Side-chain swaps in a nanobody against a carrier domain-containing protein

The target is a carrier domain-containing protein, or possibly one domain of it: MASETLVHSADPVDQHLVTVLQGKFEVAPEDIRPAATLEDLGLDSLAAVELYVTLQEQWQVPLDDSEANIGLTVQQVRDTVHRLRADSAGQGGTA

The starting nanobody, numbered sequentially rather than by an antibody scheme, is: EVQLVESGGGLVQAGGSLRLSCAASGFTFSTSRMGWYRQAPGKQRVVVASITRRGIALYANSVKGRFTISRDNAKNTVYLQMNSLKPEDTAVYYCARHNRGPGEAGRSWGQGTQVTVSS

The predicted pose of the binder on its target:
């Protein structure tokens, strides 16, 4: 019971992440689990950067694409987006 | 057995062009993500372009607008058109198959082809 895919998540960040991984990067949905690294999903370094750019654009958060690498897990990616969204909400958007 | 054979490298003056080819066998090419990597002397091997099975291409910022990756699934071949070459592009260029799906791991590599760009 320990590892579930994000495919059935009600969380909007997860839903978008699954959509991007399946659509842009042709990742099988059953592989998209919190502990899976981007490398496990078959991404290269360019794909990892493109994923971060796509998330930056969708969520309007200041993801640092220099930190994108294939050793990141799905959990780390989703947590980073959530953290940055929470930071932006606390600022009041843009001041 | 997976085989990837690069060709088309050589010596070219800055501003010139080369086209690399990678002939693939031993796997289902049409469903594989493919990439071109390069390794300059003393540096790590890094991806410069990749392409999905359906032809969605990604490029390193250092080569965007100058390099074009393409594939011909009927010939099991991936290409890298390199234009406006710079001395910084000097490297051994490797074709790679990216694994996908459950239970597949790592990359499969060719032997590489040398590209040398002189001033």
């Amino acid at each position: 019971m320990a590892s579930e895919t994000l495919v059935h998540s009600a969380d909007p960040v997860d839903q978008h992440l699954v959509t991007v991984l399946q659509g842009k990067f042709e990742v099988a949905p059953e592989d998209i689990r919190p502990a899976a690294t981007l490398e496990d999903l078959g991404l290269d370094s360019l794909a990892a950067v493109e994923l971060y750019v796509t998330l930056q654009e969708q969520w309007q958060v200041p993801l640092d694409d220099s930190e994108a690498n294939i050793g990141l897990t799905v959990q780390q990616v989703r947590d980073t987006v959530h953290r940055l969204r929470a930071d932006s909400a606390g600022q009041g958007g843009t001041a | 057995e997976v085989q990837l054979v690069e060709s088309g490298g050589g010596l070219v003056q800055a501003g010139g062009s080369l086209r690399l080819s990678c002939a693939a066998s031993g796997f289902t090419f049409s469903t594989s993500r493919m990439g071109w990597y390069r390794q300059a002397p003393g540096k790590q091997r890094v991806v410069v372009a990749s392409i999905t099975r359906r032809g969605i291409a990604l490029y390193a910022n250092s080569v965007k607008g100058r390099f074009t990756i393409s594939r011909d699934n009927a010939k099991n071949t991936v290409y890298l058109q390199m234009n406006s070459l710079k001395p910084e592009d000097t490297a051994v260029y490797y074709c790679a198959r990216h694994n996908r799906g459950p239970g597949e791991a790592g990359r499969s590599w060719g032997q590489g082809t040398q590209v040398t760009v002189s001033s």

All the structures and binding outcomes here are computed predictions, not measurements.

Mutant 1 puts leucine in place of Arg33, a CDR1 residue that hydrogen-bonds to the backbone of target Phe25. Once this swap is introduced, the nanobody is predicted to become a weaker binder, so the starting design remains our reference. The mutant cannot be placed reliably on the target, perhaps because leucine's side chain has no donor for that bond.

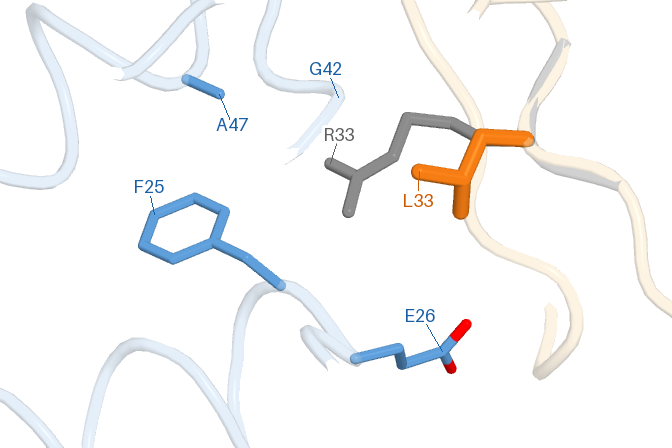
Leucine (orange) in place of Arg33 (gray), overlaid on the reference pose, with target Phe25, Glu26, Gly42 and Ala47 in blue. In every panel, a dashed line is a polar contact in that particular model; the text follows the consensus of the predictions, so the two can differ.

Mutant 2 has phenylalanine in place of Leu58 in CDR2 and proline in place of Asn99 in CDR3. Leu58 rests against target Leu46, Ala47 and Glu50, while Asn99 grazes target Gly42. The pair is a predicted improvement for binding and is carried forward. Phe58 trades Ala47 for target Phe25, and Pro99 still grazes Gly42. Binder Pro102 gains contact with target Asp40, while binder Arg107 loses its hydrogen bond to the backbone of target Leu43. The larger ring may cover the hydrophobic patch better, but neither swap can be credited alone.

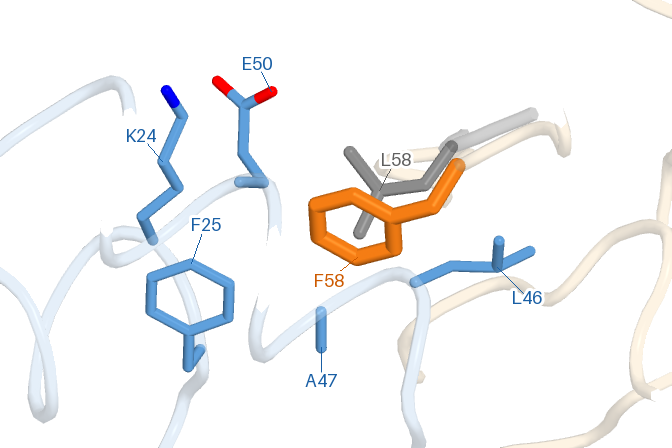
Phenylalanine in place of Leu58, with target Phe25, Leu46, Ala47 and Glu50.

Mutant 3 puts isoleucine in place of Gly101, where CDR3 skims target Asp31, Asp40 and Leu41. There is reason to expect that this makes binding much weaker. No convincing complex emerges; the loop may need glycine's small size or backbone freedom.

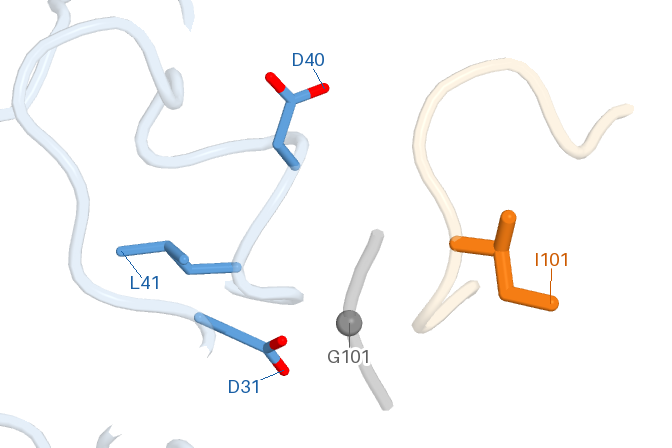
Isoleucine in place of Gly101, overlaid on the reference pose, with target Asp31, Asp40 and Leu41.

Mutant 4 has threonine in place of Ile56, a CDR2 residue lying against target Lys24. Predicted binding comes out about equal to the reference, which keeps isoleucine. Threonine only brushes target Lys24 and Glu26, suggesting that close packing here adds little.

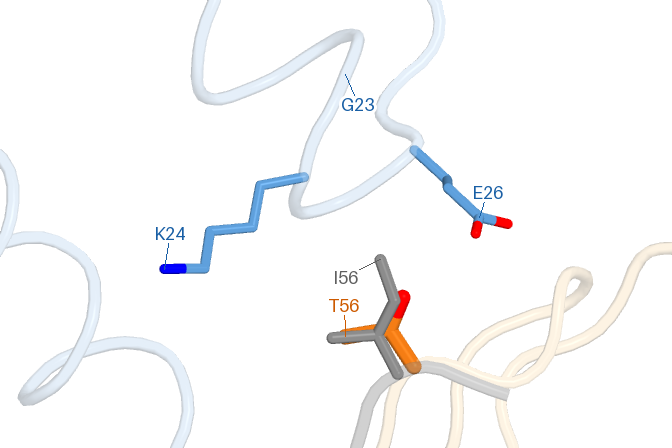
Threonine in place of Ile56, with target Gly23, Lys24 and Glu26.

Mutant 5 puts tyrosine in place of Arg100 and methionine in place of Pro102, both in CDR3. Arg100 just reaches target Leu41, while Pro102 sits against target Asp31, Asp40 and Leu41. Once both are introduced, the nanobody is predicted to become a far weaker binder. Its placement is uncertain. Losing a positive charge near acidic residues could be responsible, as could loosening the loop.

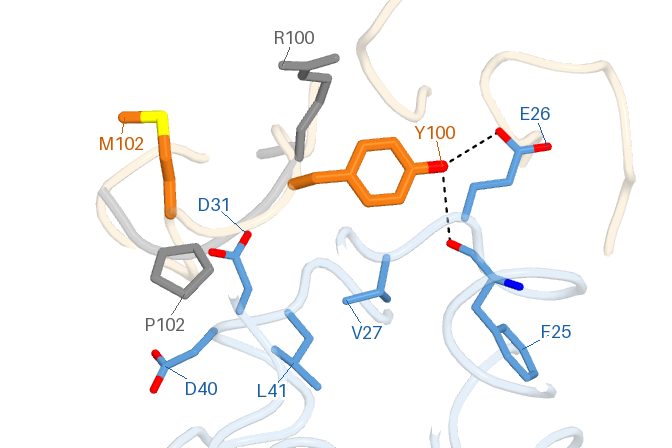
Tyrosine and methionine in place of Arg100 and Pro102, with target Asp31, Asp40 and Leu41.

Mutant 6 has histidine in place of Arg107, which in the reference forms a salt bridge from CDR3 to target Glu39. Introduced into this binder, histidine is a predicted setback. It makes no lasting target contact, probably because it is too short and too rarely charged to keep the bridge.

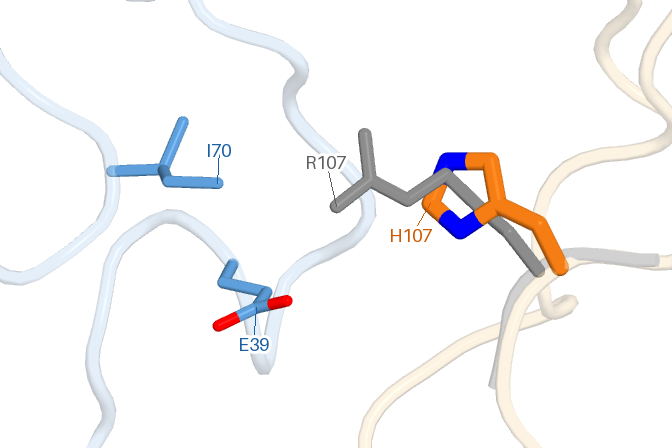
Histidine in place of Arg107, with target Glu39 and Ile70.

Mutant 7 combines lysine in place of Arg54 with methionine in place of the lightly contacting Gly101. From CDR2, Arg54 hydrogen-bonds to the backbone of target Gly23 and holds target Glu26 through packing, a salt bridge and its own backbone. We can expect the pair to make binding much weaker. The pose is unresolved. Lysine keeps the charge, and mutant 3 casts suspicion on losing glycine, but either swap could contribute.

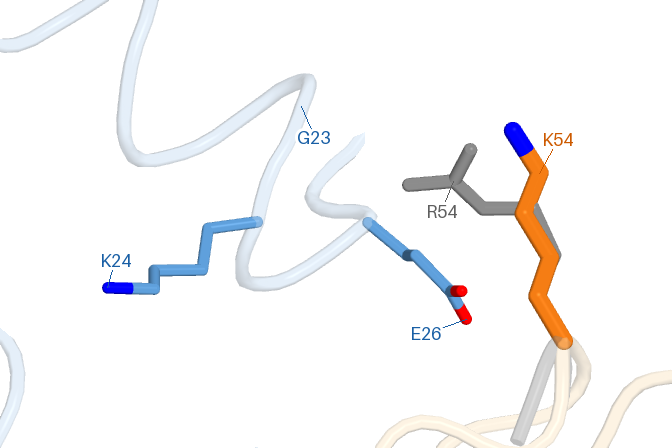
Lysine in place of Arg54, overlaid on the reference pose, with target Gly23, Lys24 and Glu26.

Mutant 8 puts tyrosine in place of His98, a CDR3 residue leaning on target Asp44. With this swap, predicted binding comes out stronger, and the mutant becomes the reference. Tyr98 keeps the packing and adds a hydrogen bond to Asp44, plausibly because its hydroxyl reaches farther than histidine's donors.

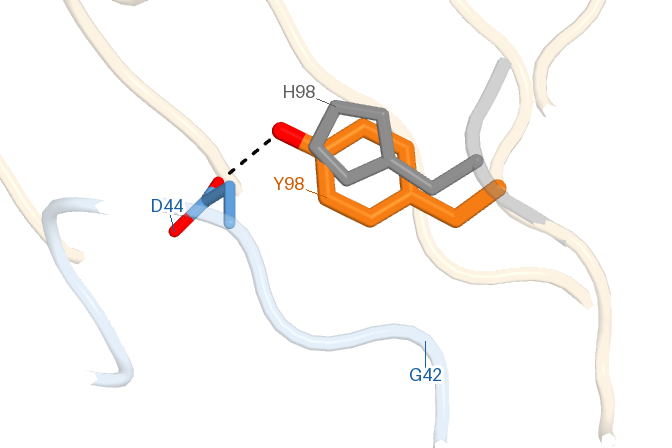
Tyrosine in place of His98, with target Gly42 and Asp44.

Mutant 9 has threonine in place of Arg33 and valine in place of Thr52. Arg33 now hydrogen-bonds to the target backbone at Phe25 and Leu41 and lies against Gly42; Thr52, in CDR2, packs against and hydrogen-bonds to target Glu26. With both swaps in, the nanobody is predicted to become a much weaker binder. It finds no dependable pose. Threonine lacks arginine's reach and valine lacks a hydroxyl, so both sites may lose hydrogen bonds.

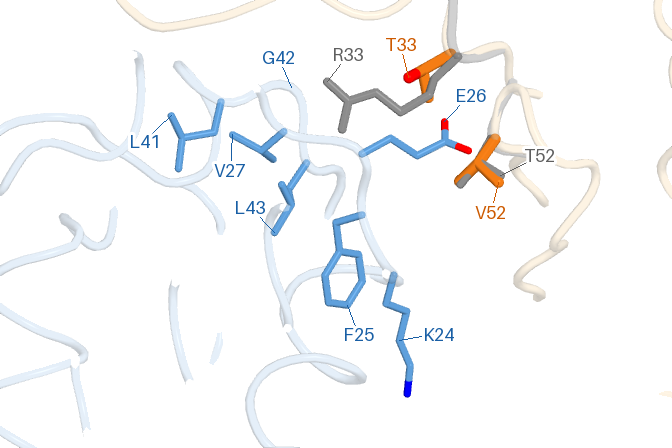
Threonine and valine in place of Arg33 and Thr52, overlaid on the reference pose, with target Phe25, Glu26 and Leu41.

Mutant 10 puts tyrosine in place of Arg53 and asparagine in place of Arg54. Both CDR2 arginines press against target Glu26 and hydrogen-bond to it through their backbones. Together the swaps are a large setback for predicted binding. No trustworthy pose remains. Backbone bonds could in principle survive, so losing positive charge around Glu26 is a plausible cause.

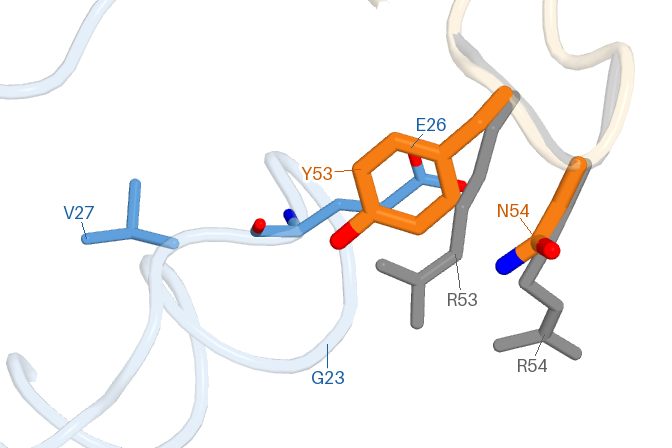
Tyrosine and asparagine in place of Arg53 and Arg54, overlaid on the reference pose, with target Gly23, Glu26 and Val27.

Mutant 11 has histidine in place of Arg33, the link to the backbone of target Phe25 and Leu41. There is reason to expect far weaker binding. The complex is poorly defined; histidine can donate hydrogen bonds, but probably cannot span these backbone groups.

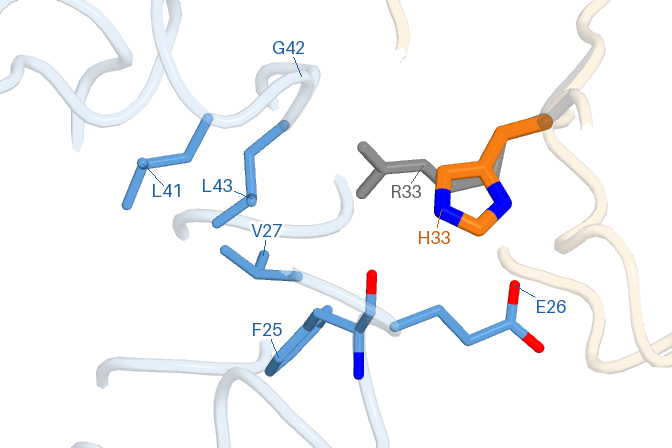
Histidine in place of Arg33, overlaid on the reference pose, with target Phe25, Leu41 and Gly42.

Mutant 12 puts leucine in place of Pro99, which only grazes target Gly42. Computed binding comes out much weaker than for the reference. Leu99 has no stable contact, the nanobody shifts, and it loses both Pro102's packing against target Asp40 and Arg107's bridge to target Glu39. Proline probably helps shape CDR3 so that other residues meet their partners.

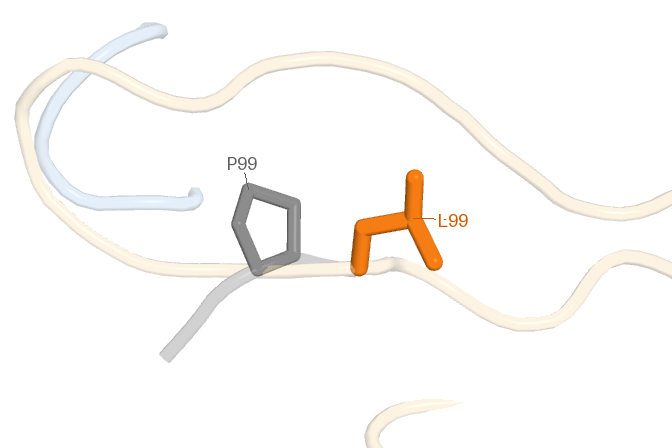
Leucine in place of Pro99, with no target residue near enough to draw.

Mutant 13 has asparagine in place of Ser50, which hydrogen-bonds from CDR2 to target Asp44. Once asparagine is introduced, the nanobody is predicted to become a far weaker binder. There is no reliable pose to inspect, but the larger amide may not fit where the hydroxyl did.

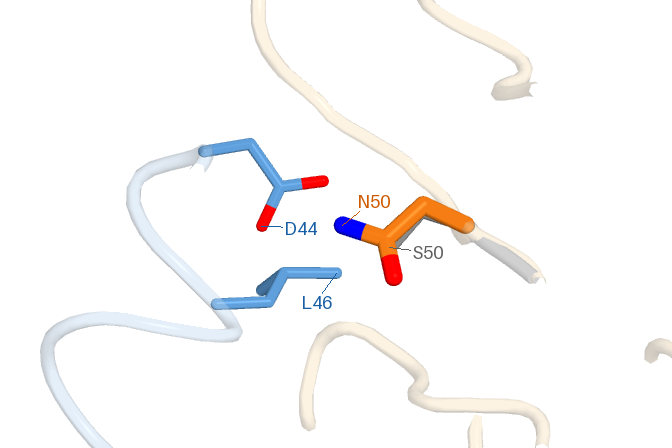
Asparagine in place of Ser50, overlaid on the reference pose, with target Asp44 and Leu46.

Mutant 14 puts threonine in place of Phe58, which covers target Phe25, Leu46 and Glu50. In this binder, the swap is a setback for modelled binding. Thr58 reaches only Leu46, and binder Arg33 moves a hydrogen bond from the backbone of target Leu41 to that of Gly42. A small polar side chain seems to leave the patch underfilled.

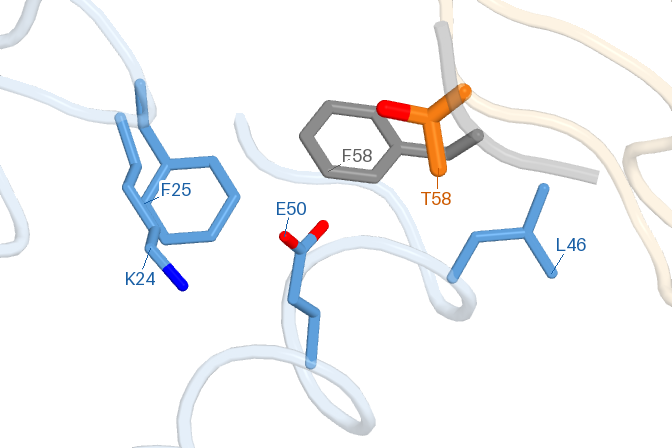
Threonine in place of Phe58, with target Phe25, Leu46 and Glu50.

Mutant 15 has tyrosine in place of Ser32, a CDR1 residue without consistent target contact. There is reason to expect that this makes binding stronger, and it joins the reference. Tyr32 makes no consistent contact either, so the contacts do not explain the gain.

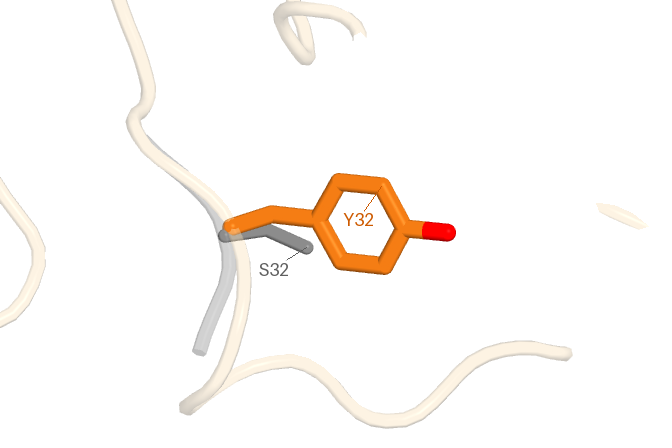
Tyrosine in place of Ser32, with no target residue near enough to draw.

Mutant 16 puts arginine in place of Tyr98, which packs against and hydrogen-bonds to target Asp44. With arginine, predicted binding comes out far weaker than for the reference. Arg98 still touches Asp44 but bonds to the backbone of target Leu43 instead. Binder Arg33 and Arg53 gain bonds to the target backbone, while framework Val47 loses contact with Asp44 and binder Arg107 loses its bridge to target Glu39. The losses apparently outweigh the gains, although a positive charge beside an aspartate looks attractive.

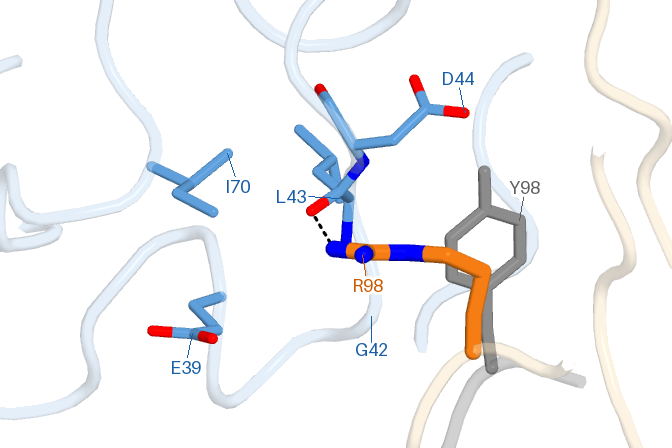
Arginine in place of Tyr98, with target Glu39, Leu43 and Asp44.

Mutant 17 has glutamate in place of Phe58 and tyrosine in place of Arg107. Phe58 now contacts target Lys24, Phe25, Leu46 and Glu50, and Arg107 pairs with target Glu39. Once both are introduced, the nanobody is predicted to become a much weaker binder. Its position is unclear. Glutamate may repel Glu50 and tyrosine cannot keep a salt bridge, but their effects cannot be separated.

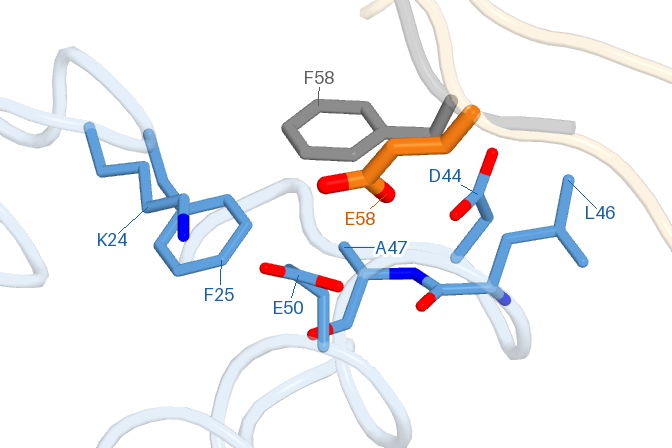
Glutamate in place of Phe58, with target Lys24, Phe25, Leu46 and Glu50.

Mutant 18 puts tyrosine in place of Arg33, still bonded to the backbone of target Phe25 and Leu41. Introduced here, tyrosine is a severe predicted setback. No credible pose appears; a rigid ring presumably cannot mimic arginine's cluster of donors on a flexible arm.

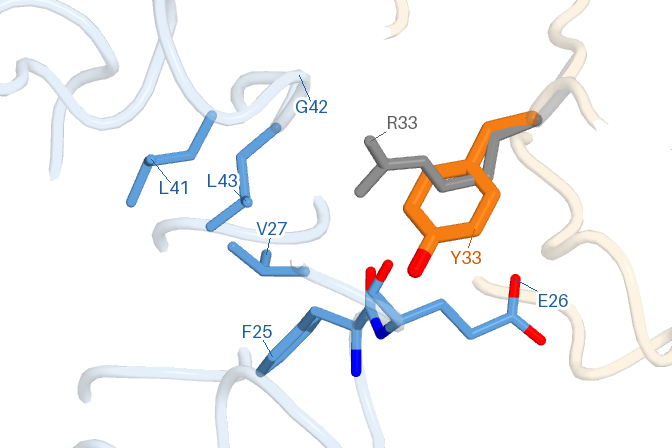
Tyrosine in place of Arg33, overlaid on the reference pose, with target Phe25, Leu41 and Gly42.

Mutant 19 combines tyrosine in place of Arg33 with tryptophan in place of Phe58, changing two residues that contact target Phe25. We can expect the pair to make binding far weaker. Placement is again uncertain. Tyr33 alone was enough for a large predicted loss, so we learn little about tryptophan.

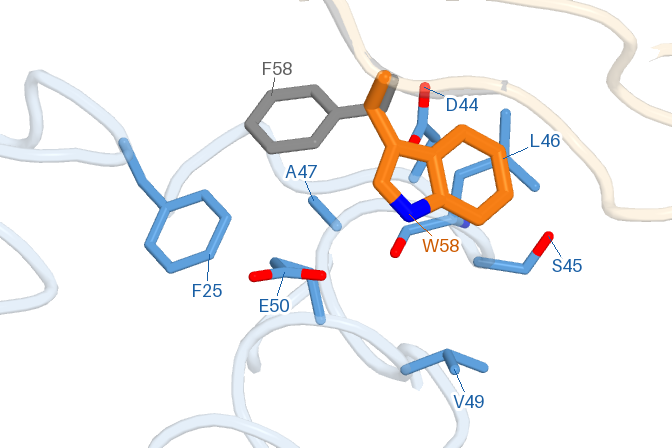
Tryptophan in place of Phe58, overlaid on the reference pose, with target Phe25, Leu46 and Glu50.

The best design is mutant 15, carrying Tyr32, Phe58, Tyr98 and Pro99. It is predicted to bind far better than the start, with moderate confidence in the modelled interface. Its sequence is: EVQLVESGGGLVQAGGSLRLSCAASGFTFSTYRMGWYRQAPGKQRVVVASITRRGIAFYANSVKGRFTISRDNAKNTVYLQMNSLKPEDTAVYYCARYPRGPGEAGRSWGQGTQVTVSS

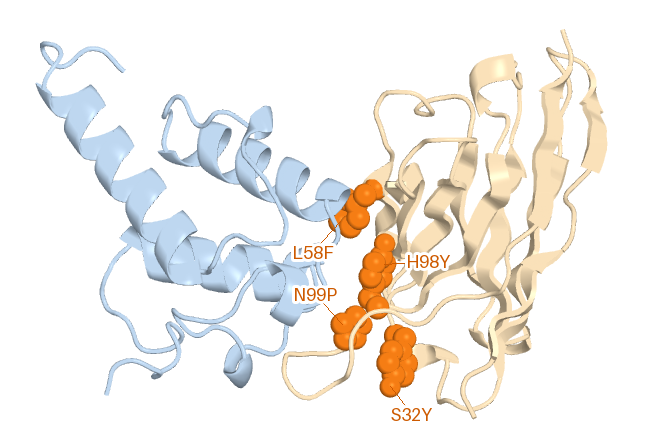
The final complex, with the target pale blue, the nanobody pale orange and the changed side chains as orange spheres.

The predictions favor a binder that meets this acidic surface with well-placed donors and positive charges. Arg33 reaches the target backbone at Phe25 and Leu41; Thr52, Arg53 and Arg54 surround target Glu26; and Arg107 pairs with target Glu39. Target Asp44 suits a small hydroxyl at binder position 50 and an aromatic one at 98, with Val47 packed alongside. The patch around target Phe25 and Leu46 favors a large nonpolar side chain such as phenylalanine at 58. Pro99 and Gly101 appear to shape CDR3, where Pro102 rests against target Asp31 and Asp40, and Tyr32 is favored for unclear reasons. The predictions argue against replacing Arg33, enlarging Ser50 or Gly101, putting leucine at 99 or a small polar residue at 58, and stripping away the interface arginines. Nor is positive charge welcome everywhere: at 98, tyrosine is much preferred to arginine.